Scientist: The target is a LysR family transcriptional regulator from Hyphomicrobiales, possibly a single domain of it.

Target sequence: MIETGKQLSRTIEIDDARAISFMGPELRVYSTPSILSDIEFACRDLLLTMLDEGMDSVGSHVALEHVGAAKLGQRAGVVVAVTEANKRRITFSASVTCGGRAIANASHVRTIVSVADLKARIGQL

Starting minibinder: GKLMPQFFEFNMPLRDADGNVIAKRTIKVTLERKEPLTEAEVQAFFKLFDDEFEKHKDAIAKDDAAFEKFAADIKAKVQQ

The two are predicted to dock like this:
């Protein structure tokens, strides 16, 4: 049963893999792709608390505004919430902060799937 | 109204001297609330964790009992 307003709040250490390297060692900041990945996993994990065994979800849409910087070694706070649930289509809002500063905002859509059904479809590719 | 769970996860990977993660430590807290937590409430809980972690991080790194006490204290404060 998927209800709007359910929320997951999570801290994330900005580790070496999450920080960009392409502008040198003094500008190791939380990368846009890692922010997106952390948001996606938080949304999936929140949804899993409401799904039966054998069910999971796949992403179908994301809109992300990367609005602030956080450094390697800092801790980000990720907050995701279900904002709409329409059958198997679940919409989330997401925000990422560091020390209270806004780092990113996003919307994300996931589709609930049977893992077995997805395996069958993928196996036909 | 109906109570809805609000989930918190505070992550504290334990690292060796080279920075490799050697254990994942996570404190999970569930609050039952009639309404979603406000942004201000969530940020206050993040700050509470950050402040307490900085005070105790060296002890937690050395001692599982210190981690368990820290975790219990965080849970209690979040659930107040």
């Amino acid at each position: 049963m998927i209800e709007t307003g359910k929320q997951l709040s999570r801290t994330i250490e900005i580790d070496d893999a999450r920080a960009i390297s392409f502008m040198g060692p003094e500008l190791r900041v939380y990368s846009t792709p890692s922010i997106l990945s952390d948001i996606e996993f938080a949304c999936r994990d929140l949804l899993l608390t409401m799904l039966d065994e054998g069910m999971d979800s796949v992403g179908s849409h994301v809109a992300l505004e990367h609005v602030g910087a956080a450094k390697l070694g800092q801790r980000a706070g990720v907050v995701v919430a279900v904002t709409e649930a329409n059958k198997r289509r679940i919409t989330f809002s997401a925000s990422v902060t560091c020390g209270g500063r806004a780092i990113a905002n996003a919307s994300h859509v996931r589709t609930i799937v049977s893992v077995a059904d997805l395996k069958a479809r993928i196996g036909q590719l | 109204g109906k109570l809805m769970p609000q989930f918190f996860e505070f992550n504290m990977p334990l690292r060796d001297a080279d920075g490799n993660v050697i254990a994942k430590r996570t404190i999970k807290v569930t609050l039952e609330r009639k309404e979603p937590l406000t942004e201000a409430e969530v940020q206050a809980f993040f700050k509470l964790f950050d402040d307490e972690f900085e005070k105790h991080k060296d002890a937690i790194a050395k001692d599982d009992a210190a981690f368990e006490k820290f975790a219990a204290d965080i849970k209690a404060k979040v659930q107040q």

Nothing here rests on measurement, as every structure and outcome is a computed prediction.

What does mutating the binder's asparagine 11 to threonine do?

Colleague: It is predicted to impair binding. Asn11, on the binder's first strand, hydrogen-bonds to target Thr11 through both its backbone and its side chain. Threonine keeps only the backbone bond, probably because it lacks the amide's reach. The starting design remains the incumbent, the best so far and the base for the next variant.

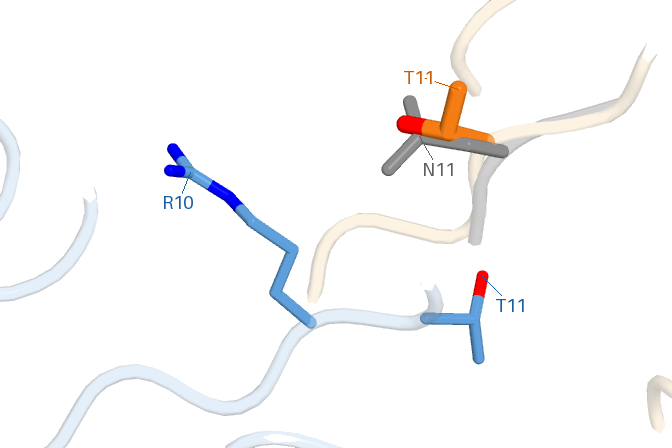
Asparagine 11 to threonine near target Arg10 and Thr11, with the old side chain gray, the new one orange and target residues blue. Only one of the repeated predictions is pictured each time, with dashes for its possible hydrogen bonds; a bond that most other predictions lack is treated as absent in the text.

Scientist: What about glutamate 9 to serine, on the same strand?

Colleague: That is predicted to be harmful, so Glu9 stays. Serine preserves the backbone hydrogen bonds to target Ser9 and Thr11, but gives up the salt bridge with target Arg10 and the contact with Leu8. The missing negative charge is the likely cost.

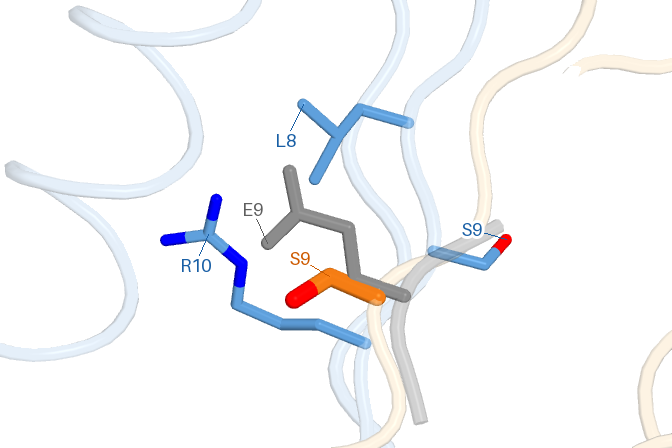
Glutamate 9 to serine, with target Leu8, Ser9 and Arg10.

Scientist: And proline 13 to asparagine, further along?

Colleague: This mutation is predicted to improve binding, and it enters the incumbent. Proline merely rests against target Glu13, whereas asparagine also hydrogen-bonds to it. Its amide offers the carboxylate a donor that proline lacks, which plausibly explains the gain.

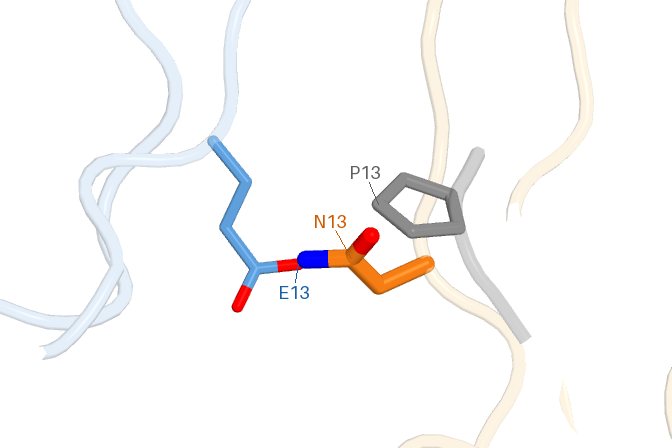
Proline 13 to asparagine, beside target Glu13.

Scientist: How does phenylalanine 53 to tyrosine fare in the binder's first helix?

Colleague: It is predicted to be harmless, with no advantage, so Phe53 stays. Either ring lies against target Arg75, and the added hydroxyl finds no new partner on the target.

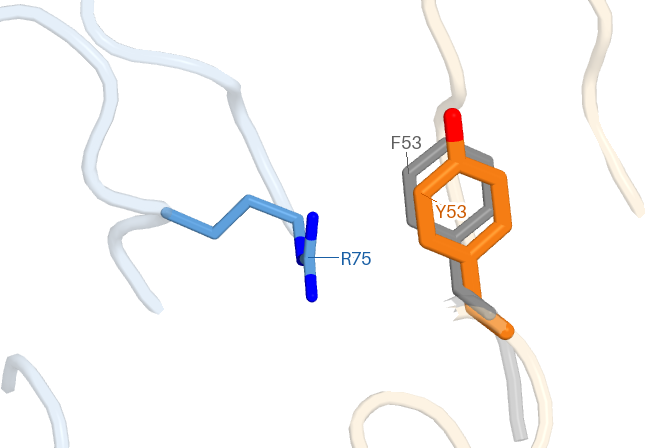
Phenylalanine 53 to tyrosine, beside target Arg75.

Scientist: What happens with leucine 37 to proline, in a binder loop?

Colleague: It is predicted to be helpful and is carried forward. Both residues only graze target Gln7, and the gains appear elsewhere: binder Met4 meets target Glu3, and binder Gln6 hydrogen-bonds to the backbone of target Gln7. Proline may stiffen the loop and help seat the first strand.

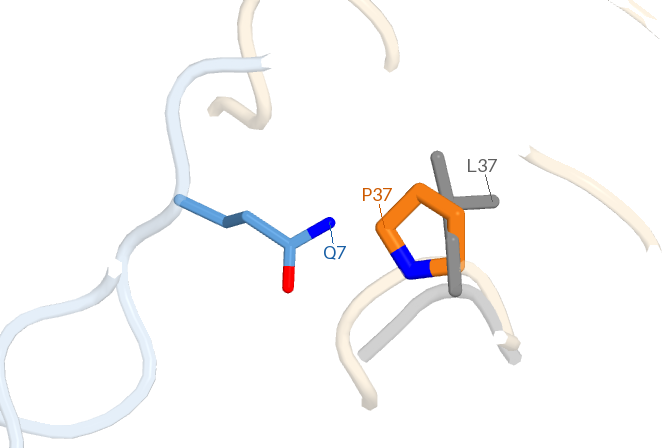
Leucine 37 to proline, near target Gln7.

Scientist: What does glutamine 6 to histidine do on that strand?

Colleague: Predicted binding is about the same, and the incumbent stands. Glutamine hydrogen-bonds to the target backbone at Gly5 and Gln7. Histidine keeps the Gln7 bond and trades the other for contact with target Lys6, which binder Met4 also reaches. The exchange appears even.

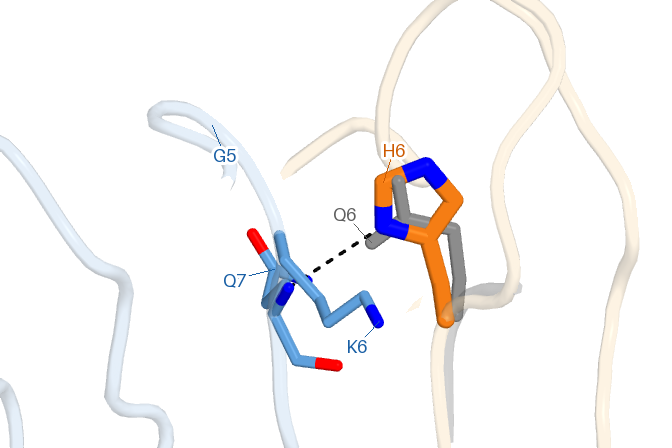
Glutamine 6 to histidine, with target Gly5, Lys6 and Gln7.

Scientist: And next door, proline 5 to lysine?

Colleague: That is predicted to be harmless, though it isn't adopted. Proline sits against target Lys6, while lysine hardly reaches it, suggesting that this contact contributes little.

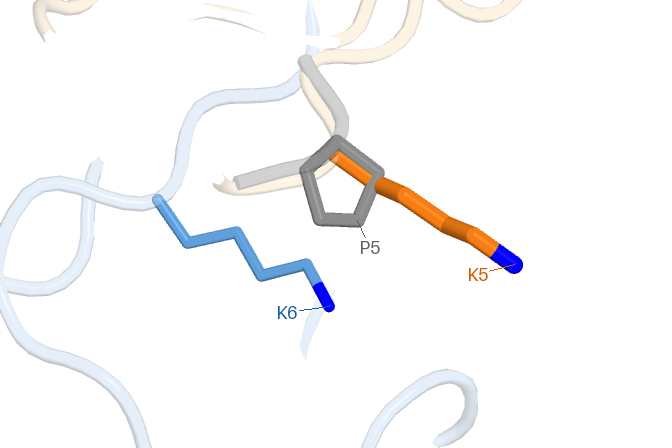
Proline 5 to lysine, near target Lys6.

Scientist: What about aspartate 64 to glutamate, in the binder's second helix?

Colleague: The predicted effect is neutral, so Asp64 remains. Neither residue makes lasting contact with the target, and the charge is conserved.

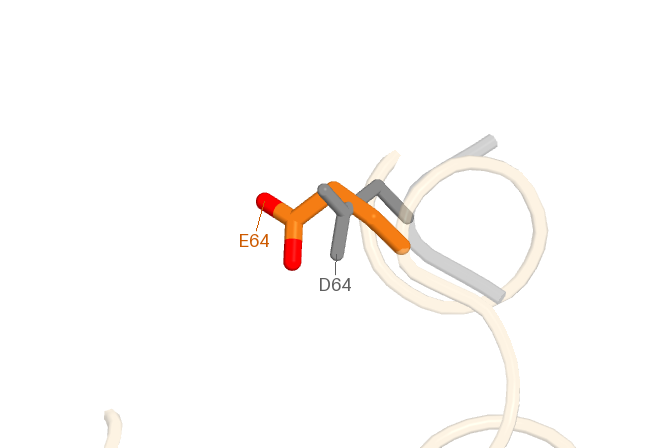
Aspartate 64 to glutamate, with no target residue close enough to draw.

Scientist: Back on the first strand, what comes of arginine 15 to tryptophan?

Colleague: It is predicted to impair binding severely and is dropped. Arginine forms a salt bridge with target Glu13, which the bulky, neutral indole scarcely brushes. Binder Glu9 also slips away from target Leu8, but the lost charge pair seems the likelier cause.

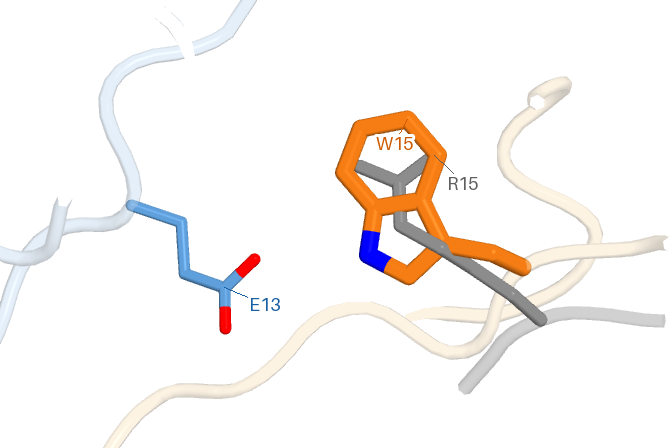
Arginine 15 to tryptophan, near target Glu13.

Scientist: How about glutamine 6 to glutamate?

Colleague: That is predicted to be very harmful, so the incumbent holds. The side chain's hydrogen bonds to the backbone of target Gly5 and Gln7 vanish. Binder Phe7 also loses its backbone pairing with Gln7, and binder Glu9 leaves target Leu8, although binder Phe10 gains contact with target Thr11. Glutamine and histidine side chains can donate hydrogen bonds, while a carboxylate cannot, which may loosen this end of the strand.

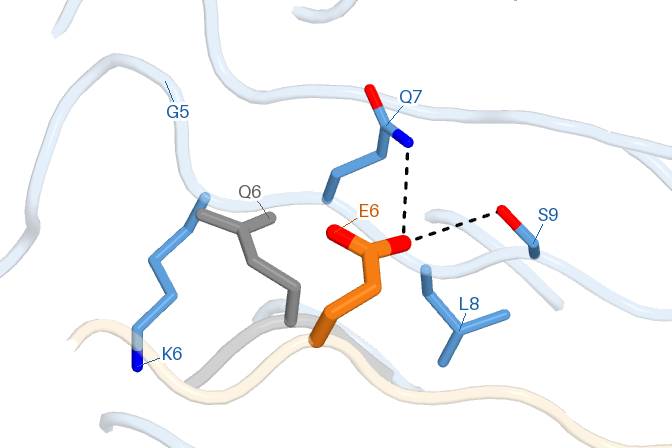
Glutamine 6 to glutamate, with target Gly5 through Ser9.

Scientist: What does glutamate 9 to aspartate do?

Colleague: It is predicted to be harmless, without displacing the incumbent. Aspartate loses target Leu8 but retains the backbone pairing and the salt bridge with target Arg10. Set beside the serine variant, this suggests charge matters more than length. Elsewhere, binder Phe10 and Asp50 gain some packing while Gln43 and Phe53 lose some.

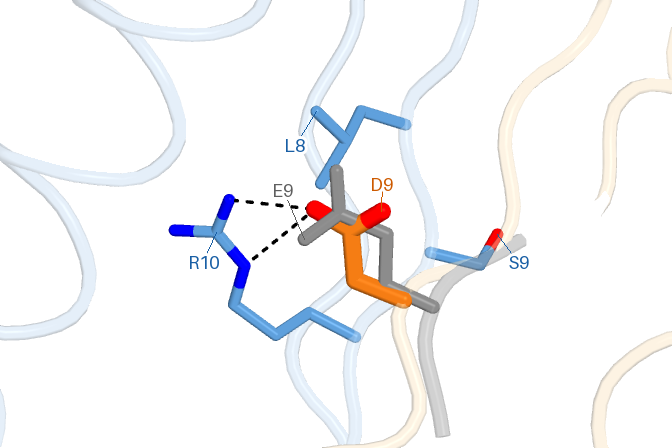
Glutamate 9 to aspartate, with target Leu8, Ser9 and Arg10.

Scientist: Suppose a variant combines glutamate 9 to lysine, proline 36 to lysine, glutamine 43 to valine and phenylalanine 49 to leucine?

Colleague: Together they are predicted to impair binding greatly, and none is kept. The variant cannot be placed reliably on the target, so its contacts are unknown. In the incumbent, Glu9 pairs with target Arg10, and loop residue Pro36 touches target Gln7. From the first helix, Gln43 hydrogen-bonds to target Thr97 and Phe49 leans on target Arg75. Lysine facing Arg10 could be repelled, but no single mutation can be blamed.

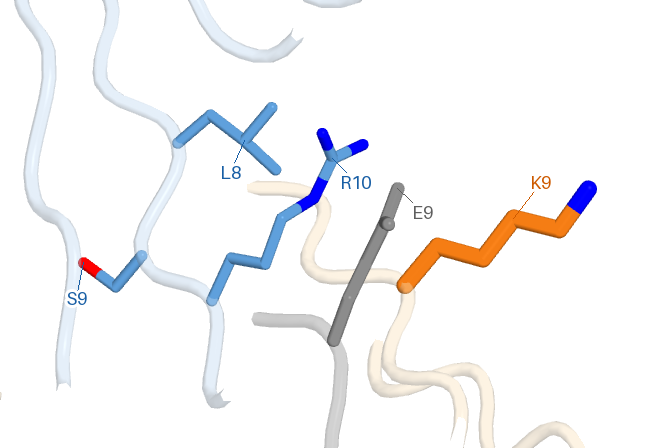
Glutamate 9 to lysine, with the variant laid onto the earlier design's pose beside target Leu8, Ser9 and Arg10.

Scientist: What about phenylalanine 7 to tryptophan, on the first strand?

Colleague: It is predicted to be harmful, and Phe7 stays. Phenylalanine nestles among target Lys6, Leu8, Leu46 and Thr49. Tryptophan maintains the backbone bonds to target Gln7 and Ser9, but of that patch it keeps only Thr49, and binder Glu9 loses Leu8 too. The larger ring probably fits this partly hydrophobic site poorly.

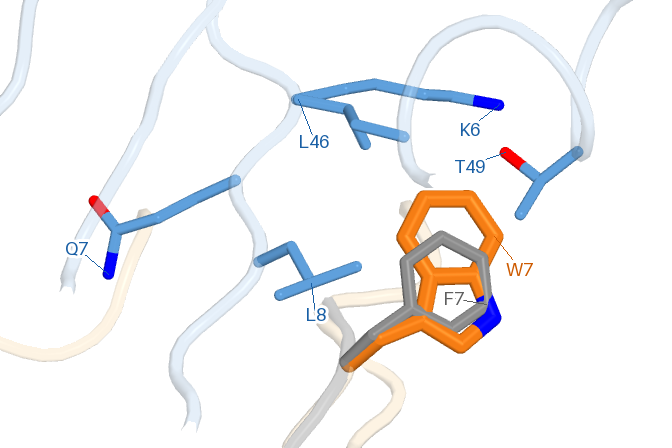
Phenylalanine 7 to tryptophan, with target Lys6, Gln7, Leu8, Leu46 and Thr49.

Scientist: Suppose a variant combines proline 5 to lysine, glutamine 6 to histidine, asparagine 20 to lysine and glutamine 79 to leucine?

Colleague: The set is predicted to improve binding, and all four join the incumbent. His6 again keeps the bond to target Gln7 and exchanges the Gly5 bond for contact with Lys6, which binder Lys5 only skims. Binder Met4 gains target Gly5 and Lys6, while binder Glu9 loses Leu8, so that contact looks dispensable. Positions 20, in a loop, and 79, in the second helix, have no persistent target contact before or after. The mutations at 5 and 6 are each neutral alone, and the contacts don't settle where the benefit arises.

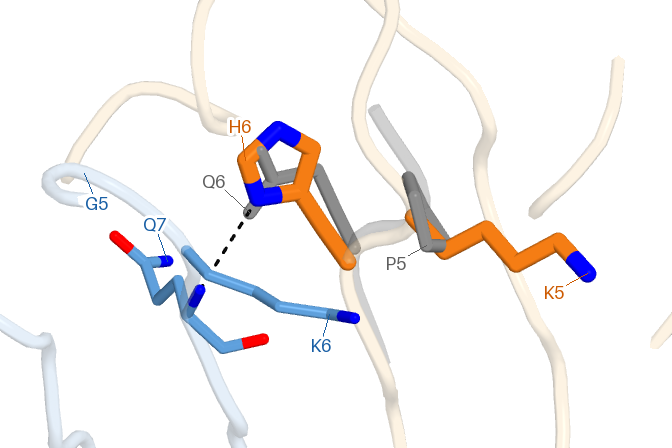
Glutamine 6 to histidine and proline 5 to lysine, with target Gly5, Lys6 and Gln7.

Scientist: How does phenylalanine 53 to tyrosine fare in this incumbent?

Colleague: Again it is predicted to be harmless and is left out. Both rings rest on target Arg75. Binder Phe10 and Asn11 pick up contacts with target Thr11, without evident benefit.

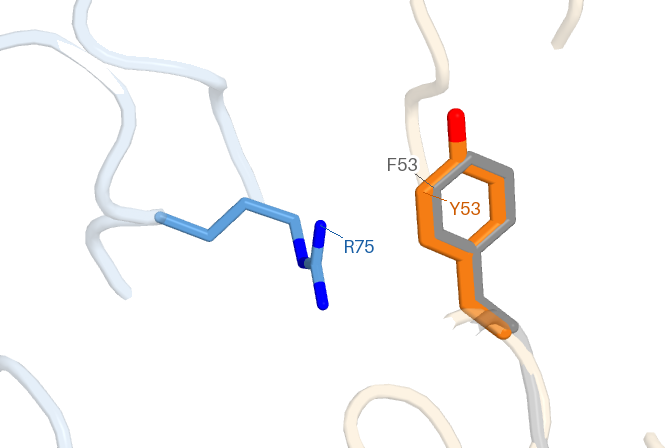
Phenylalanine 53 to tyrosine, with target Arg75.

Scientist: And phenylalanine 10 to glutamine, on the first strand?

Colleague: That is predicted to impair binding, so Phe10 is retained. Either residue has only glancing contact with target Thr11. Binder Phe46 loses target Arg10, while binder Asn11 and Phe49 gain contacts with Thr11. These shifts give no clear explanation, though the ring might help brace the binder's strand against its helix.

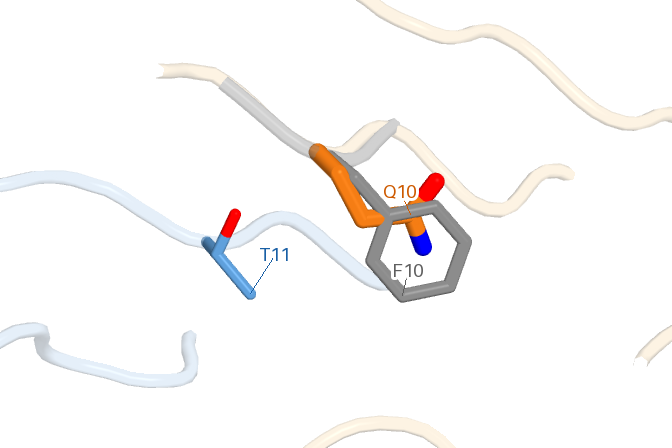
Phenylalanine 10 to glutamine, near target Thr11.

Scientist: What does phenylalanine 46 to valine do in the first helix?

Colleague: It is predicted to be harmful and is discarded. The ring spans target Ser9, Arg10, Thr11, Gly77 and Val79, whereas valine reaches only Thr11. Binder Gln43 also loses target Thr97, and binder Phe53 loses Arg75. Glycine leaves room on a sheet's surface, and valine is probably too small to fill it and anchor the helix.

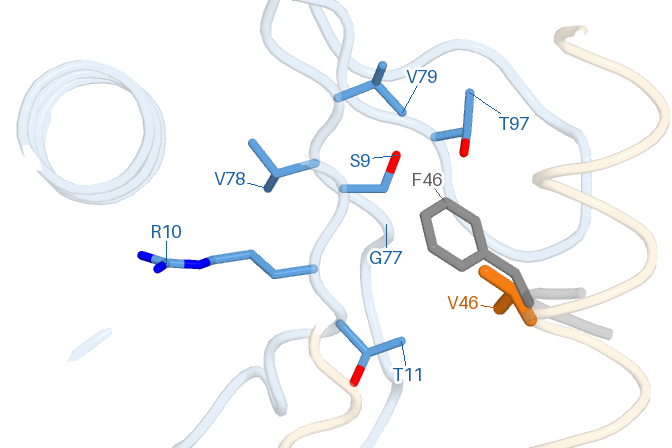
Phenylalanine 46 to valine, with target Ser9 through Thr11, Gly77 through Val79, and Thr97.

Scientist: Further along that helix, what about glutamate 54 to aspartate?

Colleague: Predicted binding hardly changes, so Glu54 stays. The shorter acid still forms the salt bridge with target Arg75, which seems sufficient even though binder Phe49 loses touch with that arginine.

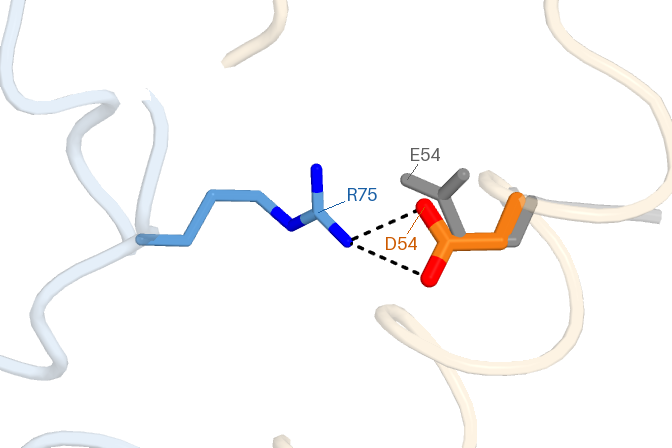
Glutamate 54 to aspartate, beside target Arg75.

Scientist: And glutamate 9 to aspartate in the present incumbent?

Colleague: It is predicted to be harmless here too, and the incumbent is unchanged. The backbone pairing and the salt bridge with target Arg10 survive, while binder Phe10 and Asn11 add contacts with target Thr11. Either acid appears to serve.

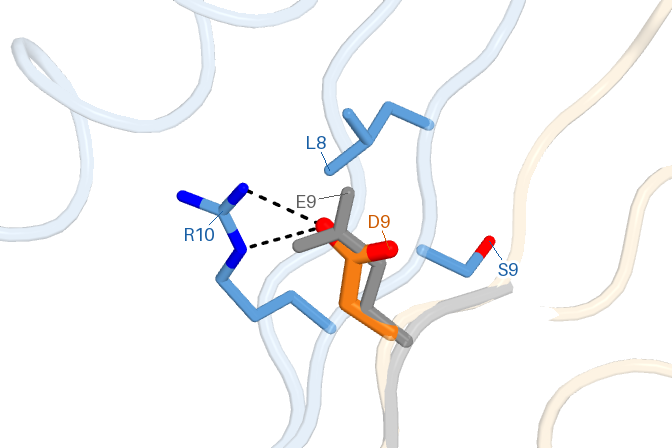
Glutamate 9 to aspartate, beside target Leu8, Ser9 and Arg10.

Scientist: Which design comes out best overall?

Colleague: The one carrying proline 13 to asparagine and leucine 37 to proline, plus the jointly introduced Lys5, His6, Lys20 and Leu79. It is predicted to bind far better than the start, and its interface is modelled with confidence.

Final sequence: GKLMKHFFEFNMNLRDADGKVIAKRTIKVTLERKEPPTEAEVQAFFKLFDDEFEKHKDAIAKDDAAFEKFAADIKAKVLQ

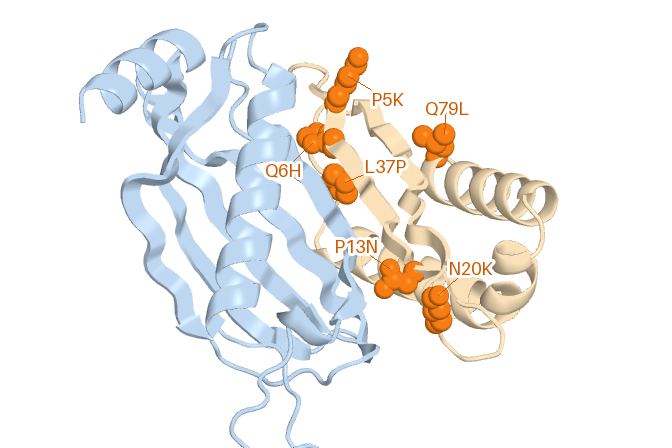
The final complex, with the target pale blue, the binder pale orange and side chains that differ from the start as orange spheres.

Scientist: So what does this target want from a binder?

Colleague: The predictions favor a strand that pairs with the target backbone at Gln7, Ser9 and Thr11. Along the binder's strand, they prefer a hydrogen-bond donor such as glutamine or histidine at 6, phenylalanine at 7 and 10, and asparagine at 11. They also favor an acid at 9 opposite target Arg10, with Asn13 and Arg15 facing target Glu13. Proline at loop position 37 seems to help indirectly.

On the binder's first helix, they favor the broad ring of Phe46 over the target's sheet. The modelled interface also has Gln43 bonding to target Thr97, and Phe49, Asp50, Phe53 and Glu54 surrounding target Arg75 with rings and acids. Tyrosine at 53 and aspartate at 54 are tolerated, while positions 43, 49 and 50 are never varied alone.

The predictions argue against removing the charges at 9 and 15, placing glutamate at 6 or threonine at 11, enlarging the ring at 7, and giving up the rings at 10 and 46.